# Side-chain replacements in a minibinder for NusB

Target, the transcription antitermination factor NusB from Alphaproteobacteria: MEEKKVSGYRKKSAARLAAVQVLYTKKMLDLSDEEALTNFQEHFLGKNLGESSAIKPDSAFLRLLVSGVCVRDKQLLELIEPNLIETWKIDRVDPIILNIIKCAVLEFLTFPEVDTPIIISEYLDVTHAFFDKKEVGFVNGILNKIGSIIRPSEEYNVPLN

Starting binder, 63 residues: SKEVLLQLLKYVYTVAKDKGIRGITKDLLKRIEDFEENLDEYSKEEMREMLREMFDLIAEELQ

Here is the predicted structure of the unmutated complex.
Amino acid sequence: MEEKKVSGYRKKSAARLAAVQVLYTKKMLDLSDEEALTNFQEHFLGKNLGESSAIKPDSAFLRLLVSGVCVRDKQLLELIEPNLIETWKIDRVDPIILNIIKCAVLEFLTFPEVDTPIIISEYLDVTHAFFDKKEVGFVNGILNKIGSIIRPSEEYNVPLN
Amino acid sequence: SKEVLLQLLKYVYTVAKDKGIRGITKDLLKRIEDFEENLDEYSKEEMREMLREMFDLIAEELQ
């Protein structure tokens, strides 16, 4: 019982990490959505003999994230770009960072059943997979900012200072 | 983790090579293998720089 529940949660976390990677390779290699997903699922996941411990992503959720980002790309950029600080301009943001933010913002918009703190925490973990403290701090700041704009009904009691 | 970055590097190399991207050379493979053998000696930033290098090489060829 409890083990199945944890496995499902871990499969969704793995899908978030995978989606960021799929979007990266899609852009890098100029692939269609289907090519990028198929190559990743067949060649990375299906043939990843690194073995045992790798949790396979939730396939449906992975597809929803990748397709959702691609379909809404313009909308996502319009939400992200105004909230970037000067040193992290859109054309200088690492593509992996941008994909992390896009996936998180997509979840803010389209997955109301997942609480904002959970979404942020998940994408900070994804950020930490590829980056260090500075980038994690940057992503934390922008996701809290955009999250409060998209989900004002989930407002945190942010201390006034 | 650096292991996630290493897996991404290897994956990108493999797909690009299979698609015939000529800028993806044996020298890059040897550098990826060096990362794998000496992971503790390299920063995540150094590994991401190789991803950017591959990105630039692939972009040049696809234009």

The binder's first and third helices meet a largely helical site on NusB. It includes nonpolar side chains such as M28, L29 and F130, polar Q21 and N39, and acidic D94 and D132. All structures and binding effects here are computed, not measured. Every replacement is in the binder and is tested on the current lead, the best design so far.

## F55->Q

Should I prioritize F55->Q when choosing which binders to make?

Result: Yes, predicted binding rises, and this variant becomes the current lead. In helix 3, phenylalanine rests against target K27 and M28. Glutamine keeps the M28 contact and hydrogen-bonds to target Y24, suggesting that this spot suits a slimmer, polar side chain.

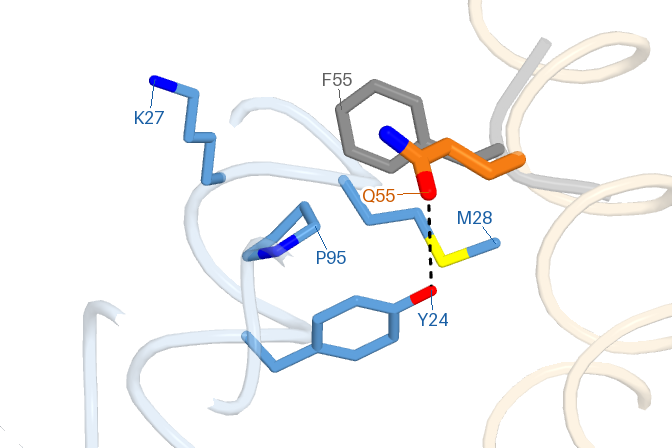
F55->Q beside target Y24, K27 and M28, with the old side chain gray, the new one orange and target residues blue. In every panel, a dashed line is a polar contact in that particular model; the text follows the consensus of the predictions, so the two can differ.

## D18->K

Good or bad for binding: D18->K?

Result: Good, according to the prediction, and it is carried forward. The helix 1 aspartate has no lasting contact, whereas lysine forms a salt bridge with target E42 and a hydrogen bond to target N39. Placing a positive charge near that glutamate probably explains the gain.

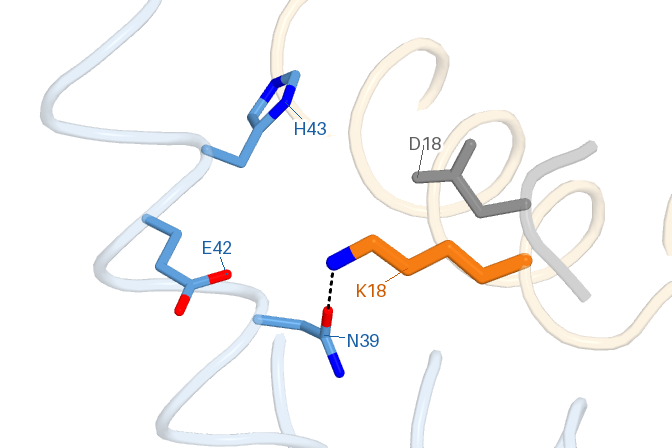
D18->K with target N39, E42 and H43.

## L62->M

Would L62->M disrupt binding to the target?

Result: Yes, predicted binding suffers, so leucine stays. Both side chains touch target L29 from the end of helix 3, leaving no local explanation. Farther away, binder Q7 loses a hydrogen bond to target Q21.

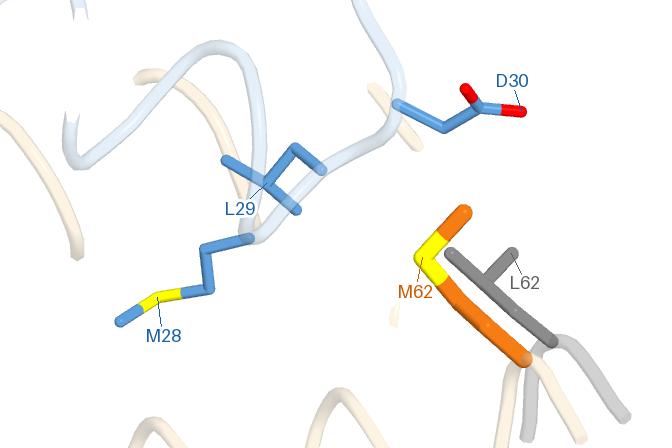
L62->M with target M28, L29 and D30.

## K10->N + Y11->I + A16->K + R48->H

Is the K10->N + Y11->I + A16->K + R48->H variant better, worse, or the same as the current lead?

Result: Far worse in the prediction, and it is dropped. In the current lead, binder K10 touches target H43, Y11 spans target T25, N39 and F40, A16 meets target L29, and R48 hydrogen-bonds to the target's F130 backbone. The variant has no reliably modelled placement, so its contacts are unknown and no single replacement can be blamed.

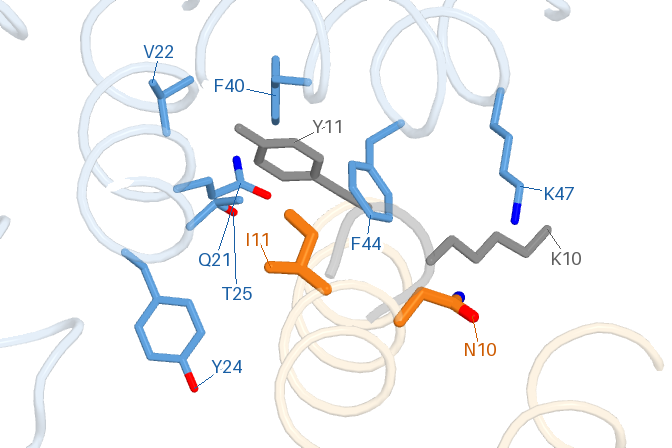
Y11->I and K10->N with target Q21, T25, F40 and F44.

## Q7->D + Y11->I + T14->D + V15->A

Does Q7->D + Y11->I + T14->D + V15->A reduce how well the binder holds onto the target?

Result: No, the predicted hold becomes firmer, and all four helix 1 replacements join the current lead. Binder position 7 trades a hydrogen bond to target Q21 for a salt bridge with target K47. The smaller I11 still touches target T25, F40 and H43, while binder D14 and A15 only graze the surface.

Binder L8 now reaches target I96, though K18 loses its bond to target N39. Shorter side chains may let the helix settle differently, but the credit belongs to the group. Y11->I evidently need not be harmful.

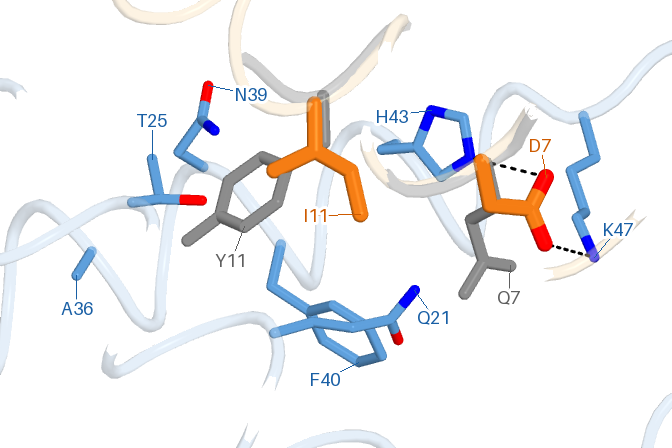
Y11->I and Q7->D with target Q21, T25, F40, H43 and K47.

## L5->I

Is L5->I worth prioritizing?

Result: Not particularly; predicted binding is about the same, and leucine stays. Either helix 1 side chain lies against target F130, which seems to accept both nonpolar shapes. Binder R52 loses its salt bridge with target D94 at no evident cost.

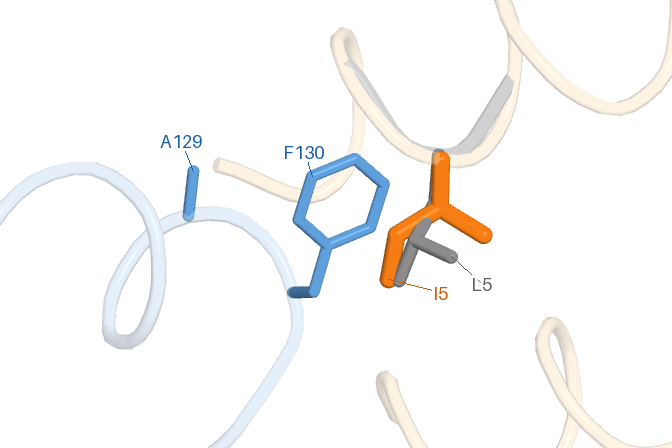
L5->I with target A129 and F130.

## L8->K

Is L8->K good or bad for binding?

Result: Bad, with a large predicted loss, so leucine is kept. From helix 1, leucine nestles among target Q21, Y24, I96 and F130. Lysine hydrogen-bonds to target T25 and the Q21 backbone but loses I96. Those bonds probably cannot repay the cost of burying a charge in a mostly nonpolar hollow.

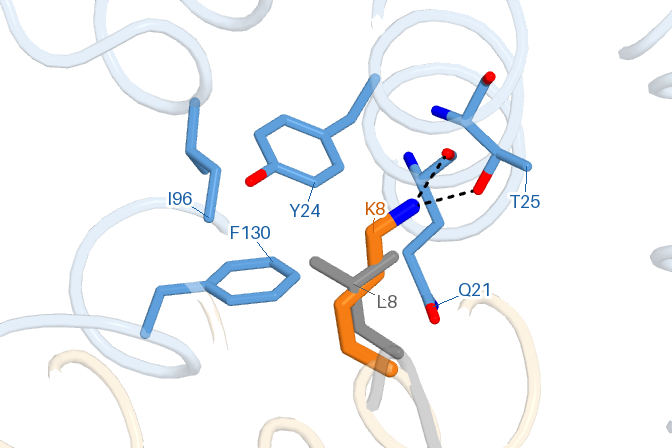
L8->K with target Q21, Y24, T25, I96 and F130.

## L62->M in the updated lead

Would L62->M disrupt binding now?

Result: No, predicted binding looks undisturbed, and the current lead stands. Methionine again keeps leucine's contact with target L29. Its earlier penalty may therefore depend on the rest of the binder.

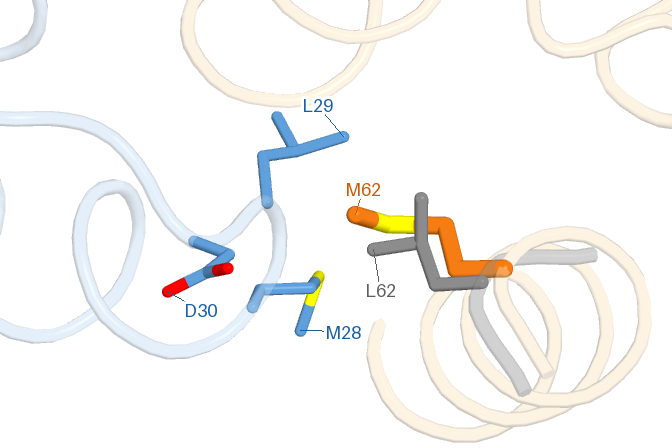
L62->M with target M28, L29 and D30.

## G23->A

Is G23->A better, worse, or the same as the current lead?

Result: About the same in the prediction, so glycine remains. This loop position makes no persistent target contact with or without the added methyl group.

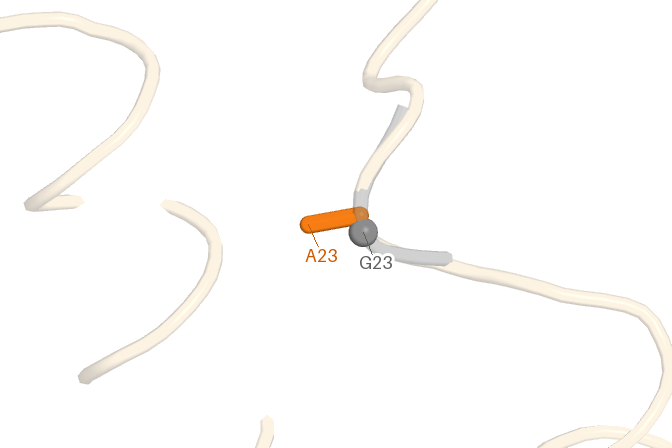
G23->A, with no target residue near enough to draw.

## E37->K

Does E37->K weaken the binder's hold?

Result: No, the predicted hold is essentially unaffected, and glutamate stays. Neither residue engages the target from helix 2, which probably explains why reversing the charge matters so little.

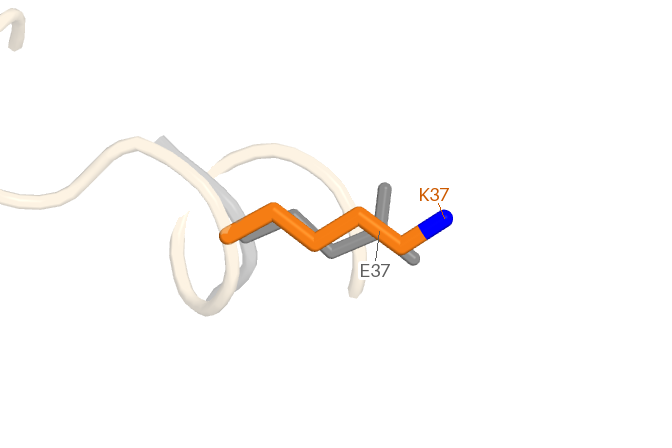
E37->K, with no target residue close enough to show.

## L39->I

Should I put L39->I high on the list to make?

Result: There is no particular reason to; computed binding hardly changes, and it is not adopted. Both residues sit in a binder loop without steady contact with NusB.

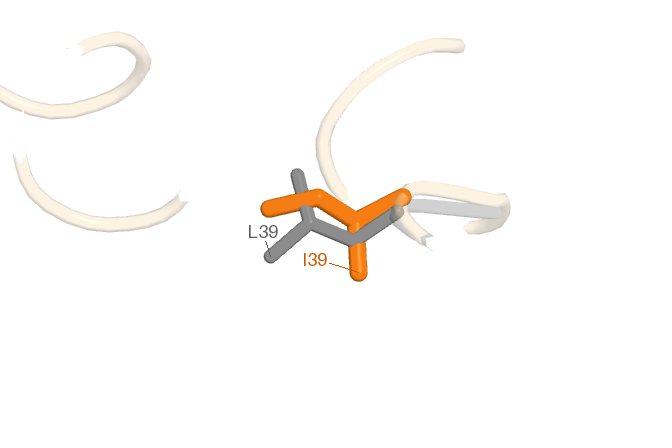
L39->I, with no target residue within drawing range.

## D14->N + K44->R + L51->V + Q55->W

Good or bad for binding: D14->N + K44->R + L51->V + Q55->W?

Result: Bad, by a wide predicted margin, and all four are discarded. Binder N14 gains a hydrogen bond to target N39. R44 keeps lysine's polar bonds, including the salt bridge with target D132, but no longer rests on target F131. V51 swaps packing against target Y24 for a backbone hydrogen bond, and W55 spreads over target Y24, K27, M28 and P95.

Meanwhile, binder L8 loses target F130. Tryptophan's bulk might shift the binder, but this variant cannot isolate that effect.

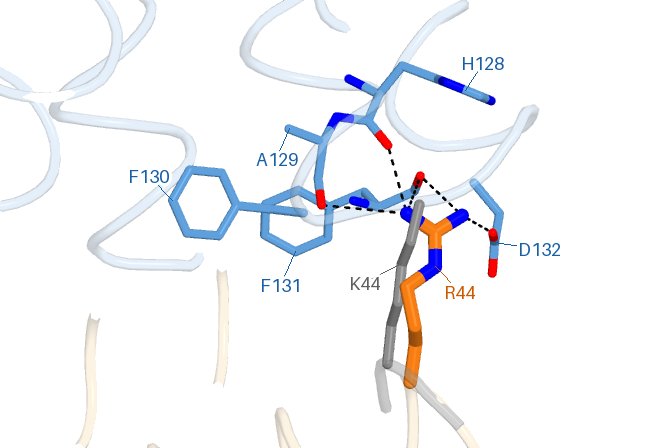
K44->R with target H128, F131 and D132.

## K30->N

Would K30->N disturb binding to the target?

Result: No, predicted binding is much the same, and lysine is retained. Neither helix 2 residue has a steady target partner. Binder K19 loses a hydrogen bond to the target's D30 backbone without apparent penalty.

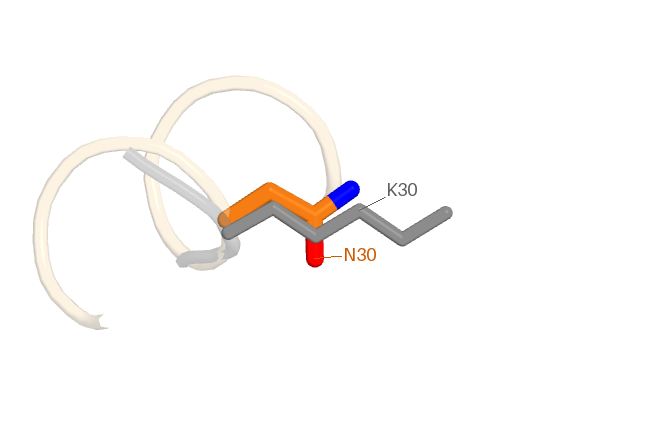
K30->N, with no target residue near enough to draw.

## L5->I + A15->L + R48->L + I58->A

How does L5->I + A15->L + R48->L + I58->A compare with the current lead?

Result: It is predicted to bind worse and is set aside. Binder I5 keeps target F130, and L15 presses on target T25, L29, L31 and N39, which alanine only brushes. L48 touches target F130 and F131 but cannot supply arginine's hydrogen bond, while A58 loses target L29. Since L5->I alone is neutral, suspicion falls on the other three.

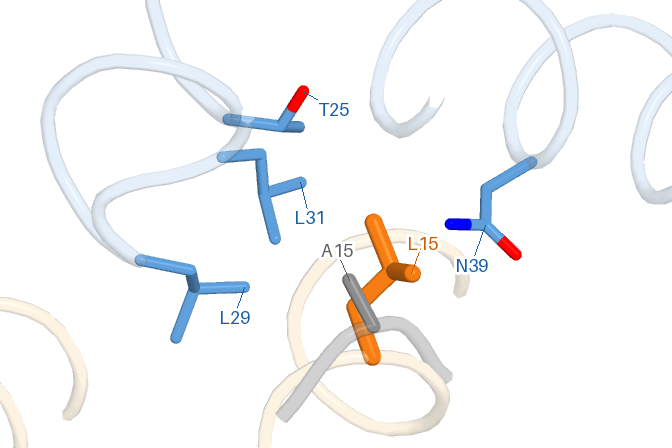
A15->L with target T25, L29, L31 and N39.

## I11->K

Does I11->K loosen the binder's hold?

Result: Yes, the predicted hold is reduced, so isoleucine stays. Lysine keeps target F40 and H43 and hydrogen-bonds to target Q21, but gives up target T25 and N39. Binder D7 also loses its salt bridge with target K47. An uncharged side chain, like isoleucine or the earlier tyrosine, seems better suited to this partly aromatic patch.

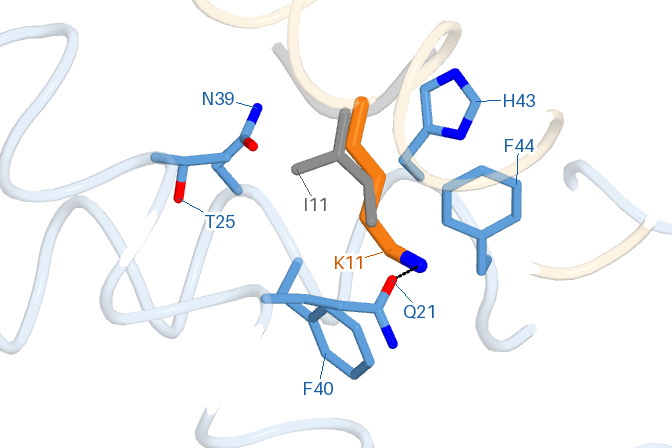
I11->K with target Q21, T25, N39, F40 and H43.

## S1->W

Should I prioritize S1->W?

Result: No, predicted binding falls sharply, and serine remains. At the binder's N-terminus, serine makes a backbone-to-backbone hydrogen bond with target A129, which tryptophan merely skims. The large ring may keep the two backbones from pairing.

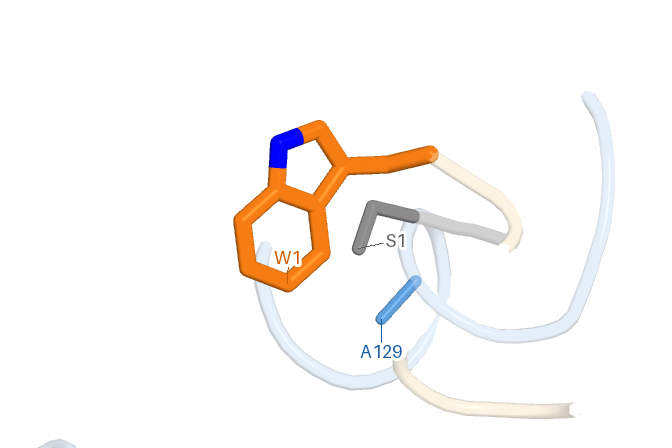
S1->W with target A129.

## K10->Q + A16->S + R48->E + L62->A

Is K10->Q + A16->S + R48->E + L62->A good or bad for binding?

Result: Bad, with a large predicted drop, and the current lead stands. The binder docks differently. Its Q10 bonds to the target's H43 backbone, and position 16 moves from target L29 to Q21 and F130. Binder E48 loses target F130 and F131, and A62 loses target L29. Glutamate cannot donate arginine's hydrogen bond, which may contribute, although the four effects are inseparable.

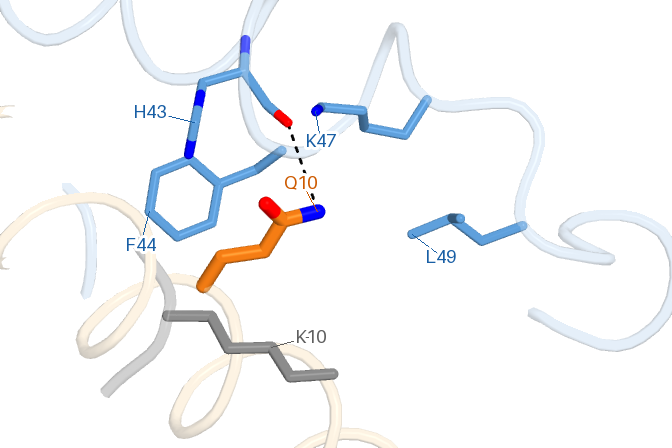
K10->Q with target H43, F44 and K47.

## What NusB wants from a binder

The best design carries Q7->D + Y11->I + T14->D + V15->A + D18->K + F55->Q. It has a confidently modelled interface and is predicted to bind far better than the start.

Final sequence: SKEVLLDLLKIVYDAAKKKGIRGITKDLLKRIEDFEENLDEYSKEEMREMLREMQDLIAEELQ

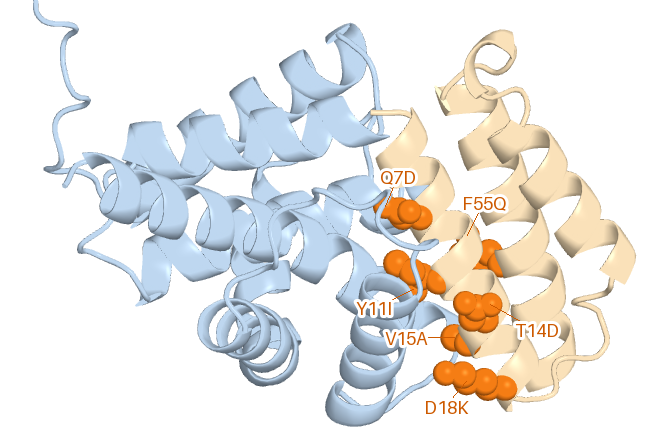
The final complex, with the target pale blue, the binder pale orange and side chains that differ from the start as orange spheres.

The predictions favor a nonpolar center on helix 1, with binder L8 against target Y24, I96 and F130, I11 against target F40, and leucine or isoleucine at position 5. Around it they favor complementary charges: binder K18 for target E42 and, as part of a group, D7 for target K47.

On helix 3, they prefer glutamine to phenylalanine at position 55, although its hydrogen bond to target Y24 is absent from the final model. Binder K44 and R48 bond to the target backbone around F130 and F131, while I58 and L62 cover target L29. Every variant replacing R48 fares worse, but always with other changes present.

The predictions argue against lysine at binder positions 8 and 11 and tryptophan at position 1. The replacements tried away from the interface offer no predicted gain.